Designing an antibody against ribosome-binding factor A

This site on ribosome-binding factor A from Sulfurimonas sp. poses a mixed chemical problem: its helices and loops interleave lysines and arginines with aromatic and aliphatic groups, so a binder must accommodate charge while covering nonpolar surface. All structures and changes in binding here are computed, not measured.

The target: MTEAQIKLKRTESVLLELVPKALGQMNDKRLHELDILEVKCSRGKSDAKVYINPHQLKEQEKRDYLKLLRKARPIVETFCLKDQGWYRCPTFTFEFDEQLEKSKNIDDLFSKIAKRNKDEEEA

The starting antibody Fv: VH: EVQLVESGAEVKKPGSSVKVSCMASGGSLSKYYVSWVRQAPGQGLEWMGGIIIKTDYTNYAQKFQGRVTITADASTSTVYMELSSLRSEDTAVYYCARDLKPVGAPGGGYGMDVWGQGTTVTVSS VL: QSALTQPASLSGSPGQSITISCSGSSSDVVFLDHVSWYQQHPGKAPKLIIYDVSKRPSGVSDRLSGSKSGTTASLTISGLQAEDEADYYCSSLDFDLRLVFGGGTKLTVL

Modelled complex:
């Protein structure tokens, strides 16, 4: 694996830790319930896609969450920027992971999401 | 149109400090990333650090960490750069520059589209 | 900055096209997906002439164009004129998301 690939994966891992923390500190508790599955950066780190567990959400609920997330995006980016000391944070795009929604393990993922949301609400 | 006006030239002794100001006219800097870039005589451009005024976020190039402090006054749309423990190697023109996109705007791309006229700082005994 | 390499100088004749290269160094591994270029005449502040690899700010001549291939960005000036005689700097972010400038290229029009 090249040095560039290693650094890219490290950035993705850092963001996978930071994005949930940033969302969990916001006043709107609906953002606390989101399960962030993966972050994929472009090779130049100008953009990052944040994949969210769609777990049993209806299409209107997904649209409502995406609207909230677009408003929250600058705050999440600023949180990551301050934590890492970067000149630029990658610009986030939030998406629900449609492949996971088609998974036959939806019940296992639902239990995992429900436990995570309970833990975040107690923190 | 936004213009950046810097403070006047300075002559300083080694070991002292200098504080350069950069004031916006015709617009606000509050949502923008503003950088300080210097250029020693006959040399290239060197990024020193920058500030996002709205969030009071600063970051500095490693070379200048501990000697440079960038601050801002949002009410006057002014950014300041203070460089301490001056040496003769700090003789340079110091520019402030604004990024073309407001912080948080969607899409990629960056570049410093508005520059101050530069402030000459001469460090000599 | 060692992360971006430019030729120290180039020259061309009026009417020619000239290309200034900007290459990421292997030691710092810079992806040039968002490159900006600056033109600086003697005694003047730098001027942004290209951003985002190939986009021109308002008021910049269409004789100036930007491109990239692999880890090399290029600024091309067609129909070279005396006013193009200046120093040219590329800029990008390194993989640790720090701002870097190339060392600069002095362009002489003969």
């Amino acid at each position: 694996m090249t040095e560039a690939q290693i650094k890219l994966k490290r950035t993705e891992s850092v963001l996978l830790e930071l994005v949930p923390k940033a969302l969990g500190q916001m006043n709107d508790k609906r953002l606390h319930e989101l399960d962030i599955l993966e972050v994929k950066c472009s090779r130049g780190k100008s953009d990052a896609k944040v994949y969210i567990n769609p777990h049993q959400l209806k299409e209107q609920e997904k649209r409502d969450y995406l609207k909230l997330l677009r408003k929250a995006r600058p705050i999440v980016e600023t949180f990551c920027l301050k934590d890492q000391g970067w000149y630029r944070c990658p610009t986030f795009t939030f998406e629900f992971d449609e492949q996971l929604e088609k998974s036959k393990n939806i019940d296992d993922l639902f239990s995992k999401i429900a436990k995570r949301n309970k833990d975040e609400e107690e923190a | 149109e936004v213009q950046l006006v810097e403070s006047g030239a300075e002559v300083k002794k080694p070991g002292s400090s200098v504080k350069v100001s950069c004031m916006a006219s015709g617009g606000s800097l509050s949502k923008y990333y503003v950088s300080w870039v210097r250029q020693a005589p006959g040399q290239g451009l060197e990024w020193m650090g920058g500030i996002i005024i709205k969030t009071d976020y600063t970051n500095y190039a490693q070379k200048f960490q501990g000697r440079v402090t960038i601050t801002a006054d949002a009410s006057t749309s002014t950014v300041y750069m203070e460089l301490s423990s001056l040496r003769s190697e700090d003789t340079a023109v110091y520019y402030c520059a604004r990024d073309l996109k407001p912080v948080g705007a969607p899409g990629g791309g960056y570049g410093m589209d508005v520059w101050g006229q530069g402030t000459t700082v001469t460090v000599s005994s | 900055q060692s992360a971006l390499t430019q030729p120290a100088s180039l020259s061309g004749s009026p009417g020619q096209s000239i290309t200034i290269s900007c290459s990421g160094s292997s030691s710092d591994v810079v992806f040039l997906d968002h490159v900006s270029w600056y033109q600086q005449h003697p005694g003047k502040a730098p001027k942004l002439i290209i951003y985002d690899v190939s986009k021109r700010p308002s008021g910049v001549s269409d004789r100036l164009s930007g491109s990239k291939s692999g880890t090399t960005a290029s600024l091309t000036i067609s129909g070279l004129q005396a006013e193009d005689e200046a120093d040219y700097y590329c800029s990008s972010l390194d993989f640790d998301l720090r701002l870097v400038f190339g060392g600069g290229t002095k362009l002489t029009v003969l």

Numbering runs sequentially along each chain. Antibody residues carry HC (heavy chain) or LC (light chain); all others are the target's. Initially, HC Tyr33, HC Trp47, LC Leu93 and LC Leu99 surround Tyr87, while HC Asp99 pairs with Arg88.

For the HC Y57T variant, we'd expect weaker binding than for the starting design. The CDR-H2 tyrosine lies against Leu81, Lys82 and Gly85 and hydrogen-bonds to the Gly85 and Trp86 backbone. Threonine yields no reliable pose, probably lacking that reach.

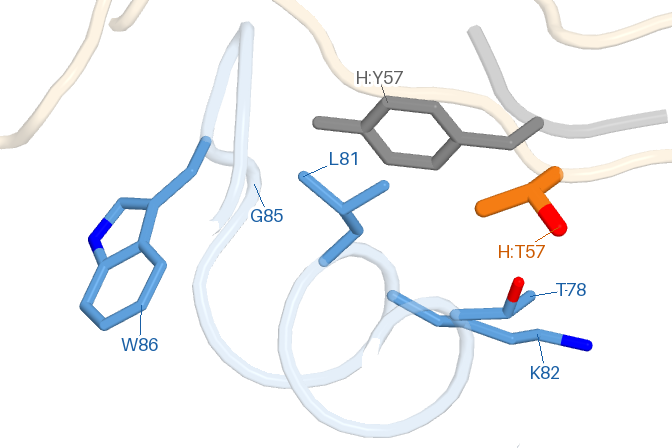
HC Y57T beside Leu81, Lys82, Gly85 and Trp86, with the old side chain gray, the new orange and the target blue. In every panel, a dashed line is a polar contact in that particular model; the text follows the consensus of the predictions, so the two can differ.

With HC G104F, the predicted grip tightens greatly. This CDR-H3 position keeps its backbone hydrogen bond to Arg73, and the new ring covers Pro74 and Glu77. That packing apparently outweighs losing the HC Thr55 backbone bond to Lys82 and the LC Asp96 salt bridge to Lys7. This becomes the working design.

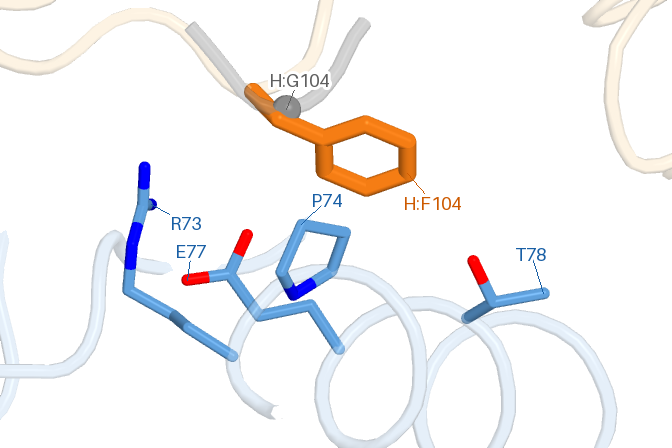
HC G104F beside Arg73, Pro74 and Glu77.

Probably, HC V103G/Y110F with LC L99G leaves the antibody binding much less tightly. Beforehand, HC Val103 grazes Arg88, HC Tyr110 rests against it, and LC Leu99 touches Tyr87. No dependable pose remains. The glycines may sacrifice packing and stiffness, but no mutation can be singled out.

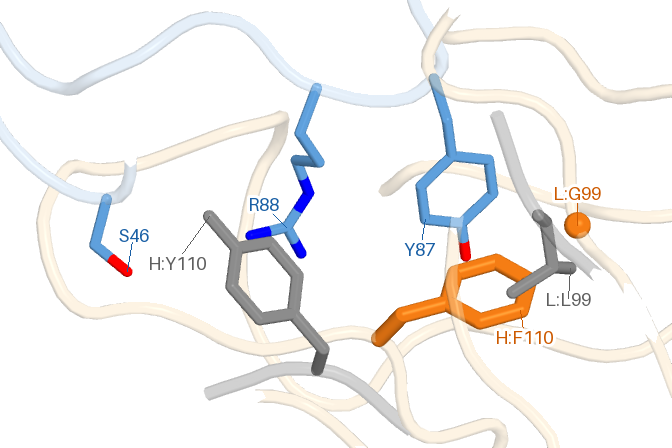
HC Y110F and LC L99G overlaid on the earlier pose near Tyr87 and Arg88.

We'd expect LC D33E to bind more strongly than the working design. The CDR-L1 aspartate only brushes Arg43 and Gly44; glutamate forms a salt bridge with Arg43 and packs against Gly44. Its extra methylene seems to bring the charge within reach. Although HC Trp47 leaves Tyr87, the mutation is kept.

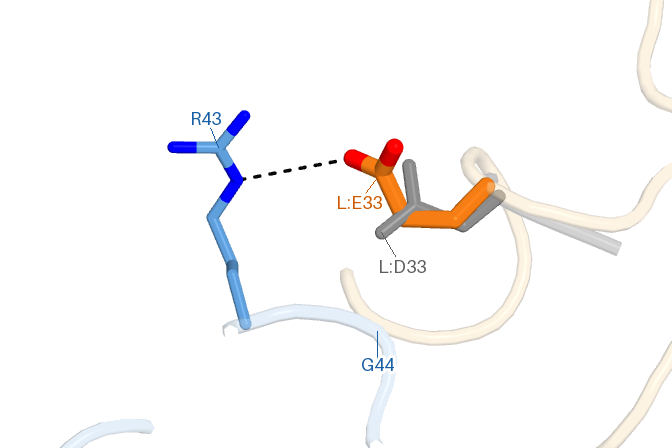
LC D33E beside Arg43 and Gly44.

The modelled grip of LC F31D loosens. The phenylalanine has no consistent contact in the working design, whereas aspartate touches Arg43. LC His34 trades a hydrogen bond to the Gly44 backbone for one to Ser46, and LC Asp96 regains Lys7. These contacts don't explain the decline.

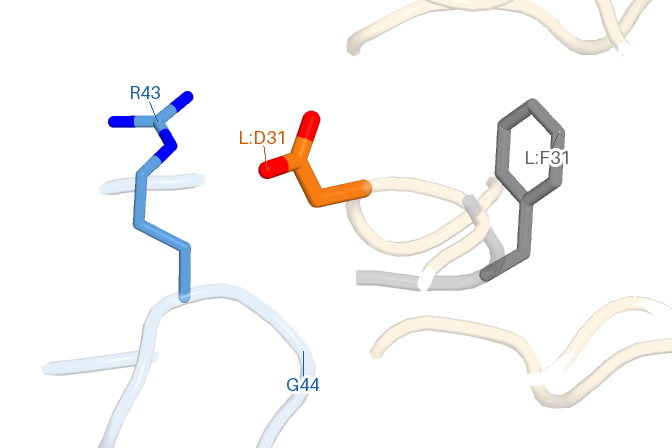
LC F31D near Arg43 and Gly44, with the old binder overlaid on the new pose.

HC F104I probably leaves the antibody binding far less tightly. Isoleucine barely reaches Arg73, losing the backbone bond and the packing on Pro74 and Glu77, though HC Trp47 returns to Tyr87. A branched side chain seems a poor substitute for a flat ring.

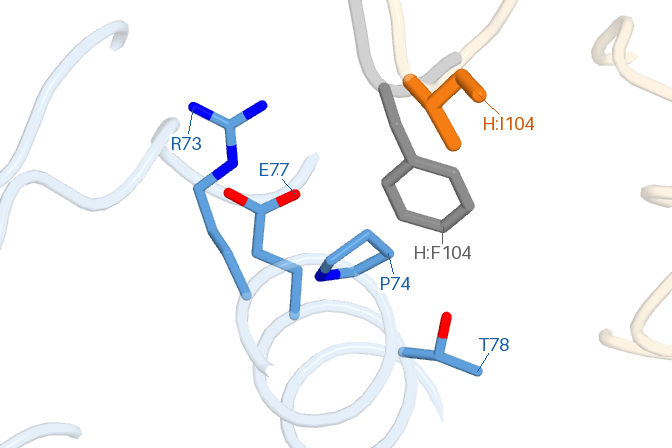
HC F104I beside Arg73, Pro74 and Glu77.

For HC Y33W/F104I with LC R98K, we'd expect much weaker binding. HC Tyr33 had packed against Tyr87, LC Arg98 had skimmed it, and HC Phe104 had covered Pro74 and Glu77. The model now finds no convincing pose. HC F104I is costly alone, so the other mutations cannot be judged.

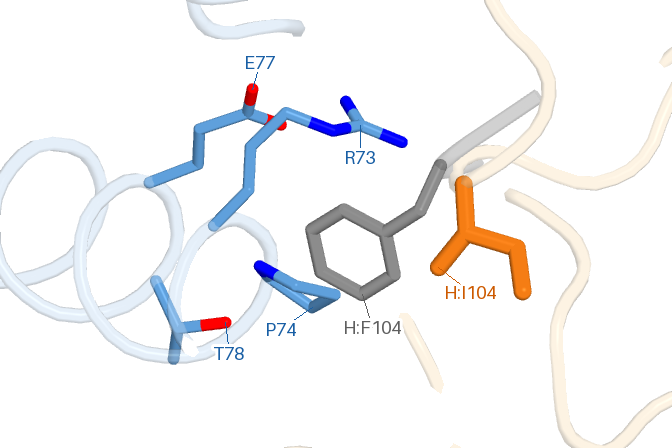
HC F104I overlaid on the earlier pose near Arg73, Pro74 and Glu77.

With HC T55E, the computed grip loosens sharply. The CDR-H2 threonine sits against Thr78, and glutamate gives no trustworthy pose. Burying a carboxylate against this helix may be too expensive.

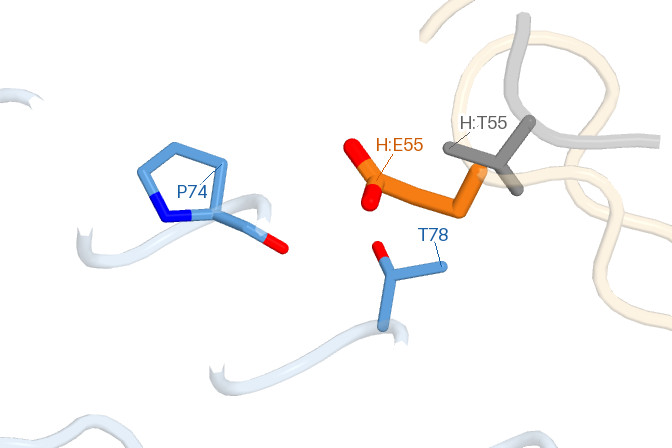
HC T55E overlaid on the earlier pose near Pro74 and Thr78.

HC F104L is predicted to leave the antibody binding much less tightly. Leucine retains Pro74 but loses Glu77 and the backbone bond to Arg73, and the pose shifts. Taken with isoleucine, this suggests that hydrophobicity needs the ring's shape here.

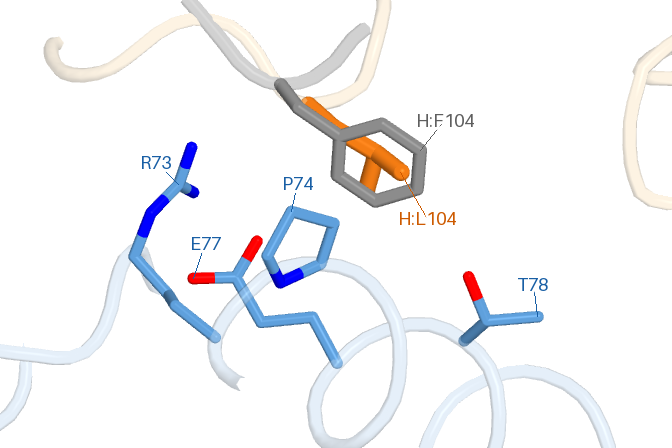
HC F104L beside Arg73, Pro74 and Glu77.

For HC T55I with LC L97I/R98N, we'd expect stronger binding. HC Ile55 keeps Thr78 and restores the backbone bond to Lys82. LC Ile97, like leucine, packs on Lys45 and Trp86 and bonds backbone to backbone with Tyr87. LC Asn98 grazes Gly85 as well as Tyr87.

Elsewhere, HC Tyr110 gains Ser46, LC Phe31 gains Arg43, and LC His34 switches from Gly44 to Ser46, while HC Asn59 releases Gly85 and HC Phe104 releases Glu77. Better helix packing, or one less positive charge near a basic surface, could contribute. Credit cannot be divided, and all three mutations enter the working design.

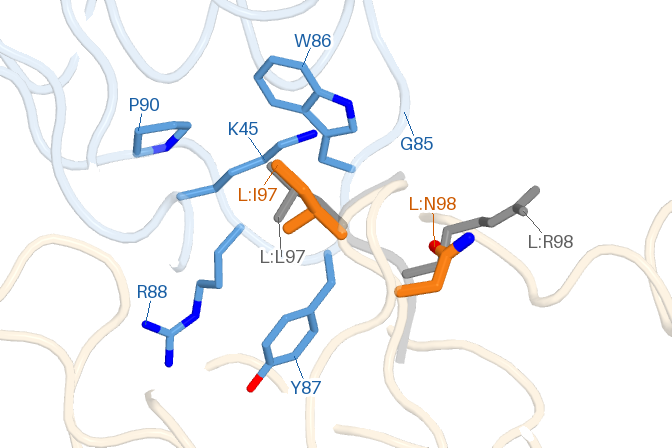
LC L97I/R98N beside Lys45, Gly85, Trp86 and Tyr87.

The predicted grip of LC E33H slackens greatly. Glutamate had packed on Arg43 and Gly44 and paired with the arginine; histidine yields no settled pose, presumably because it cannot supply the negative charge.

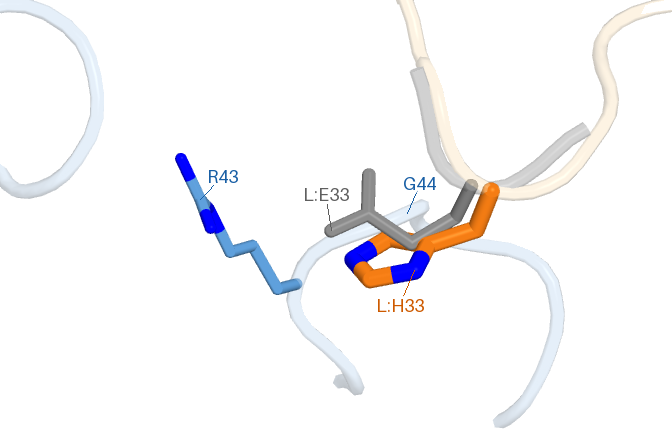
LC E33H overlaid on the earlier pose near Arg43 and Gly44.

Probably, HC D99K/Y110H with LC F31E leaves the antibody binding far less tightly. HC Asp99 had hydrogen-bonded to Tyr87 and paired with Arg88, HC Tyr110 had covered both plus Ser46, and LC Phe31 had lain along Arg43, Gly44 and Lys45. No reliable pose survives. Lysine facing Arg88 is a plausible culprit, but is not tested alone.

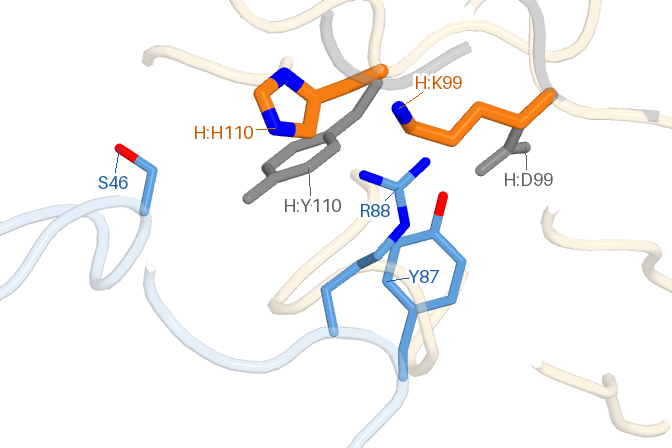
HC D99K/Y110H overlaid on the earlier pose near Ser46, Tyr87 and Arg88.

For HC K31D, we'd expect binding on par with the working design's. Neither side chain steadily touches the target from this CDR-H1 position, which may explain the indifference to charge reversal. LC Ser27 gains a backbone hydrogen bond to Lys7, but the mutation is not kept.

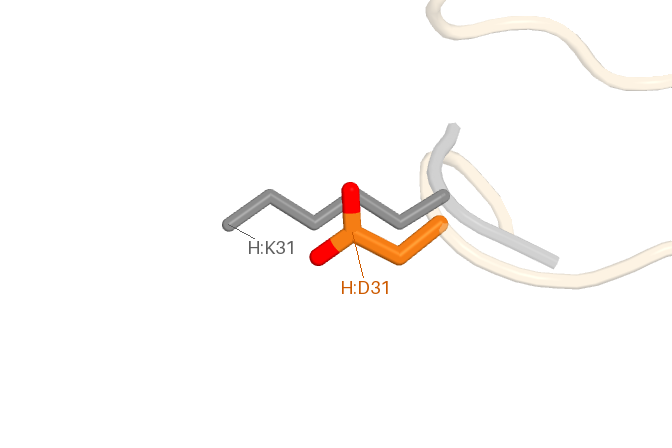
HC K31D, with no target residue close enough to draw.

With HC Y57M and LC E33S/L99F, the modelled grip loosens greatly. Methionine lacks the hydroxyl of HC Tyr57, which bonded to Gly85 and Trp86, serine lacks the charge for Arg43, and phenylalanine might crowd Tyr87 where leucine packed. With no credible pose, these effects cannot be separated.

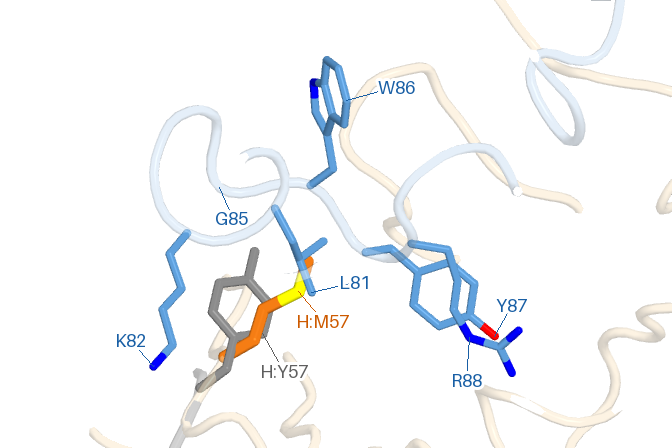
HC Y57M overlaid on the earlier pose near Leu81, Lys82, Gly85 and Trp86.

HC K101N probably leaves the antibody binding much less tightly. The lysine only brushes Arg88, yet asparagine gives no dependable pose. So light a contact doesn't explain this; the lysine may help shape CDR-H3.

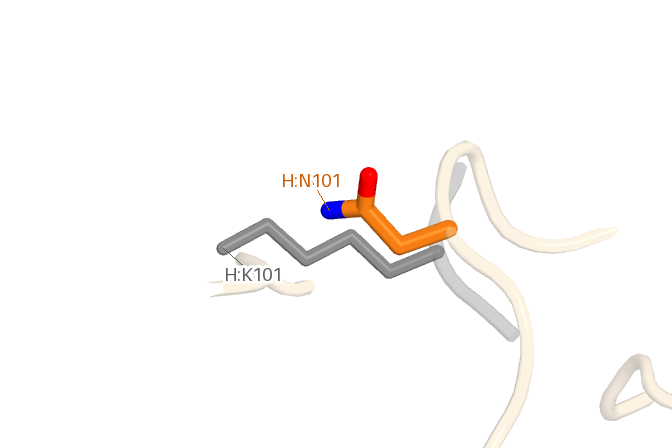
HC K101N overlaid on the earlier pose, with no target residue close enough to draw.

The best design carries HC T55I/G104F and LC D33E/L97I/R98N, and is predicted to bind far more strongly than the start, with a confidently modelled interface.

Its sequence: VH: EVQLVESGAEVKKPGSSVKVSCMASGGSLSKYYVSWVRQAPGQGLEWMGGIIIKIDYTNYAQKFQGRVTITADASTSTVYMELSSLRSEDTAVYYCARDLKPVFAPGGGYGMDVWGQGTTVTVSS VL: QSALTQPASLSGSPGQSITISCSGSSSDVVFLEHVSWYQQHPGKAPKLIIYDVSKRPSGVSDRLSGSKSGTTASLTISGLQAEDEADYYCSSLDFDINLVFGGGTKLTVL

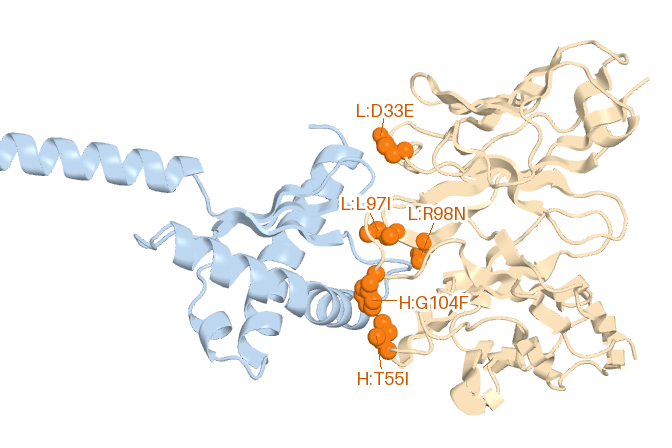
The final complex, with the target pale blue, the antibody pale orange and the mutated side chains as orange spheres.

The predictions favor an aromatic ring at HC 104 over Pro74, tyrosine at HC 57 reaching the Gly85 and Trp86 backbone, and glutamate at LC 33 for Arg43. The favored design also pairs HC Asp99 with Arg88, sets an uncharged side chain at HC 55 against Thr78, and surrounds Tyr87 with HC Tyr33, HC Tyr110, LC Leu93 and LC Leu99, while LC Ile97 bonds to its backbone.

They disfavor isoleucine or leucine at HC 104, threonine at HC 57, glutamate at HC 55, histidine at LC 33, aspartate at LC 31 and asparagine at HC 101. Acidic groups seem to help where they reach a specific basic partner; simply adding negative charge brings no predicted gain.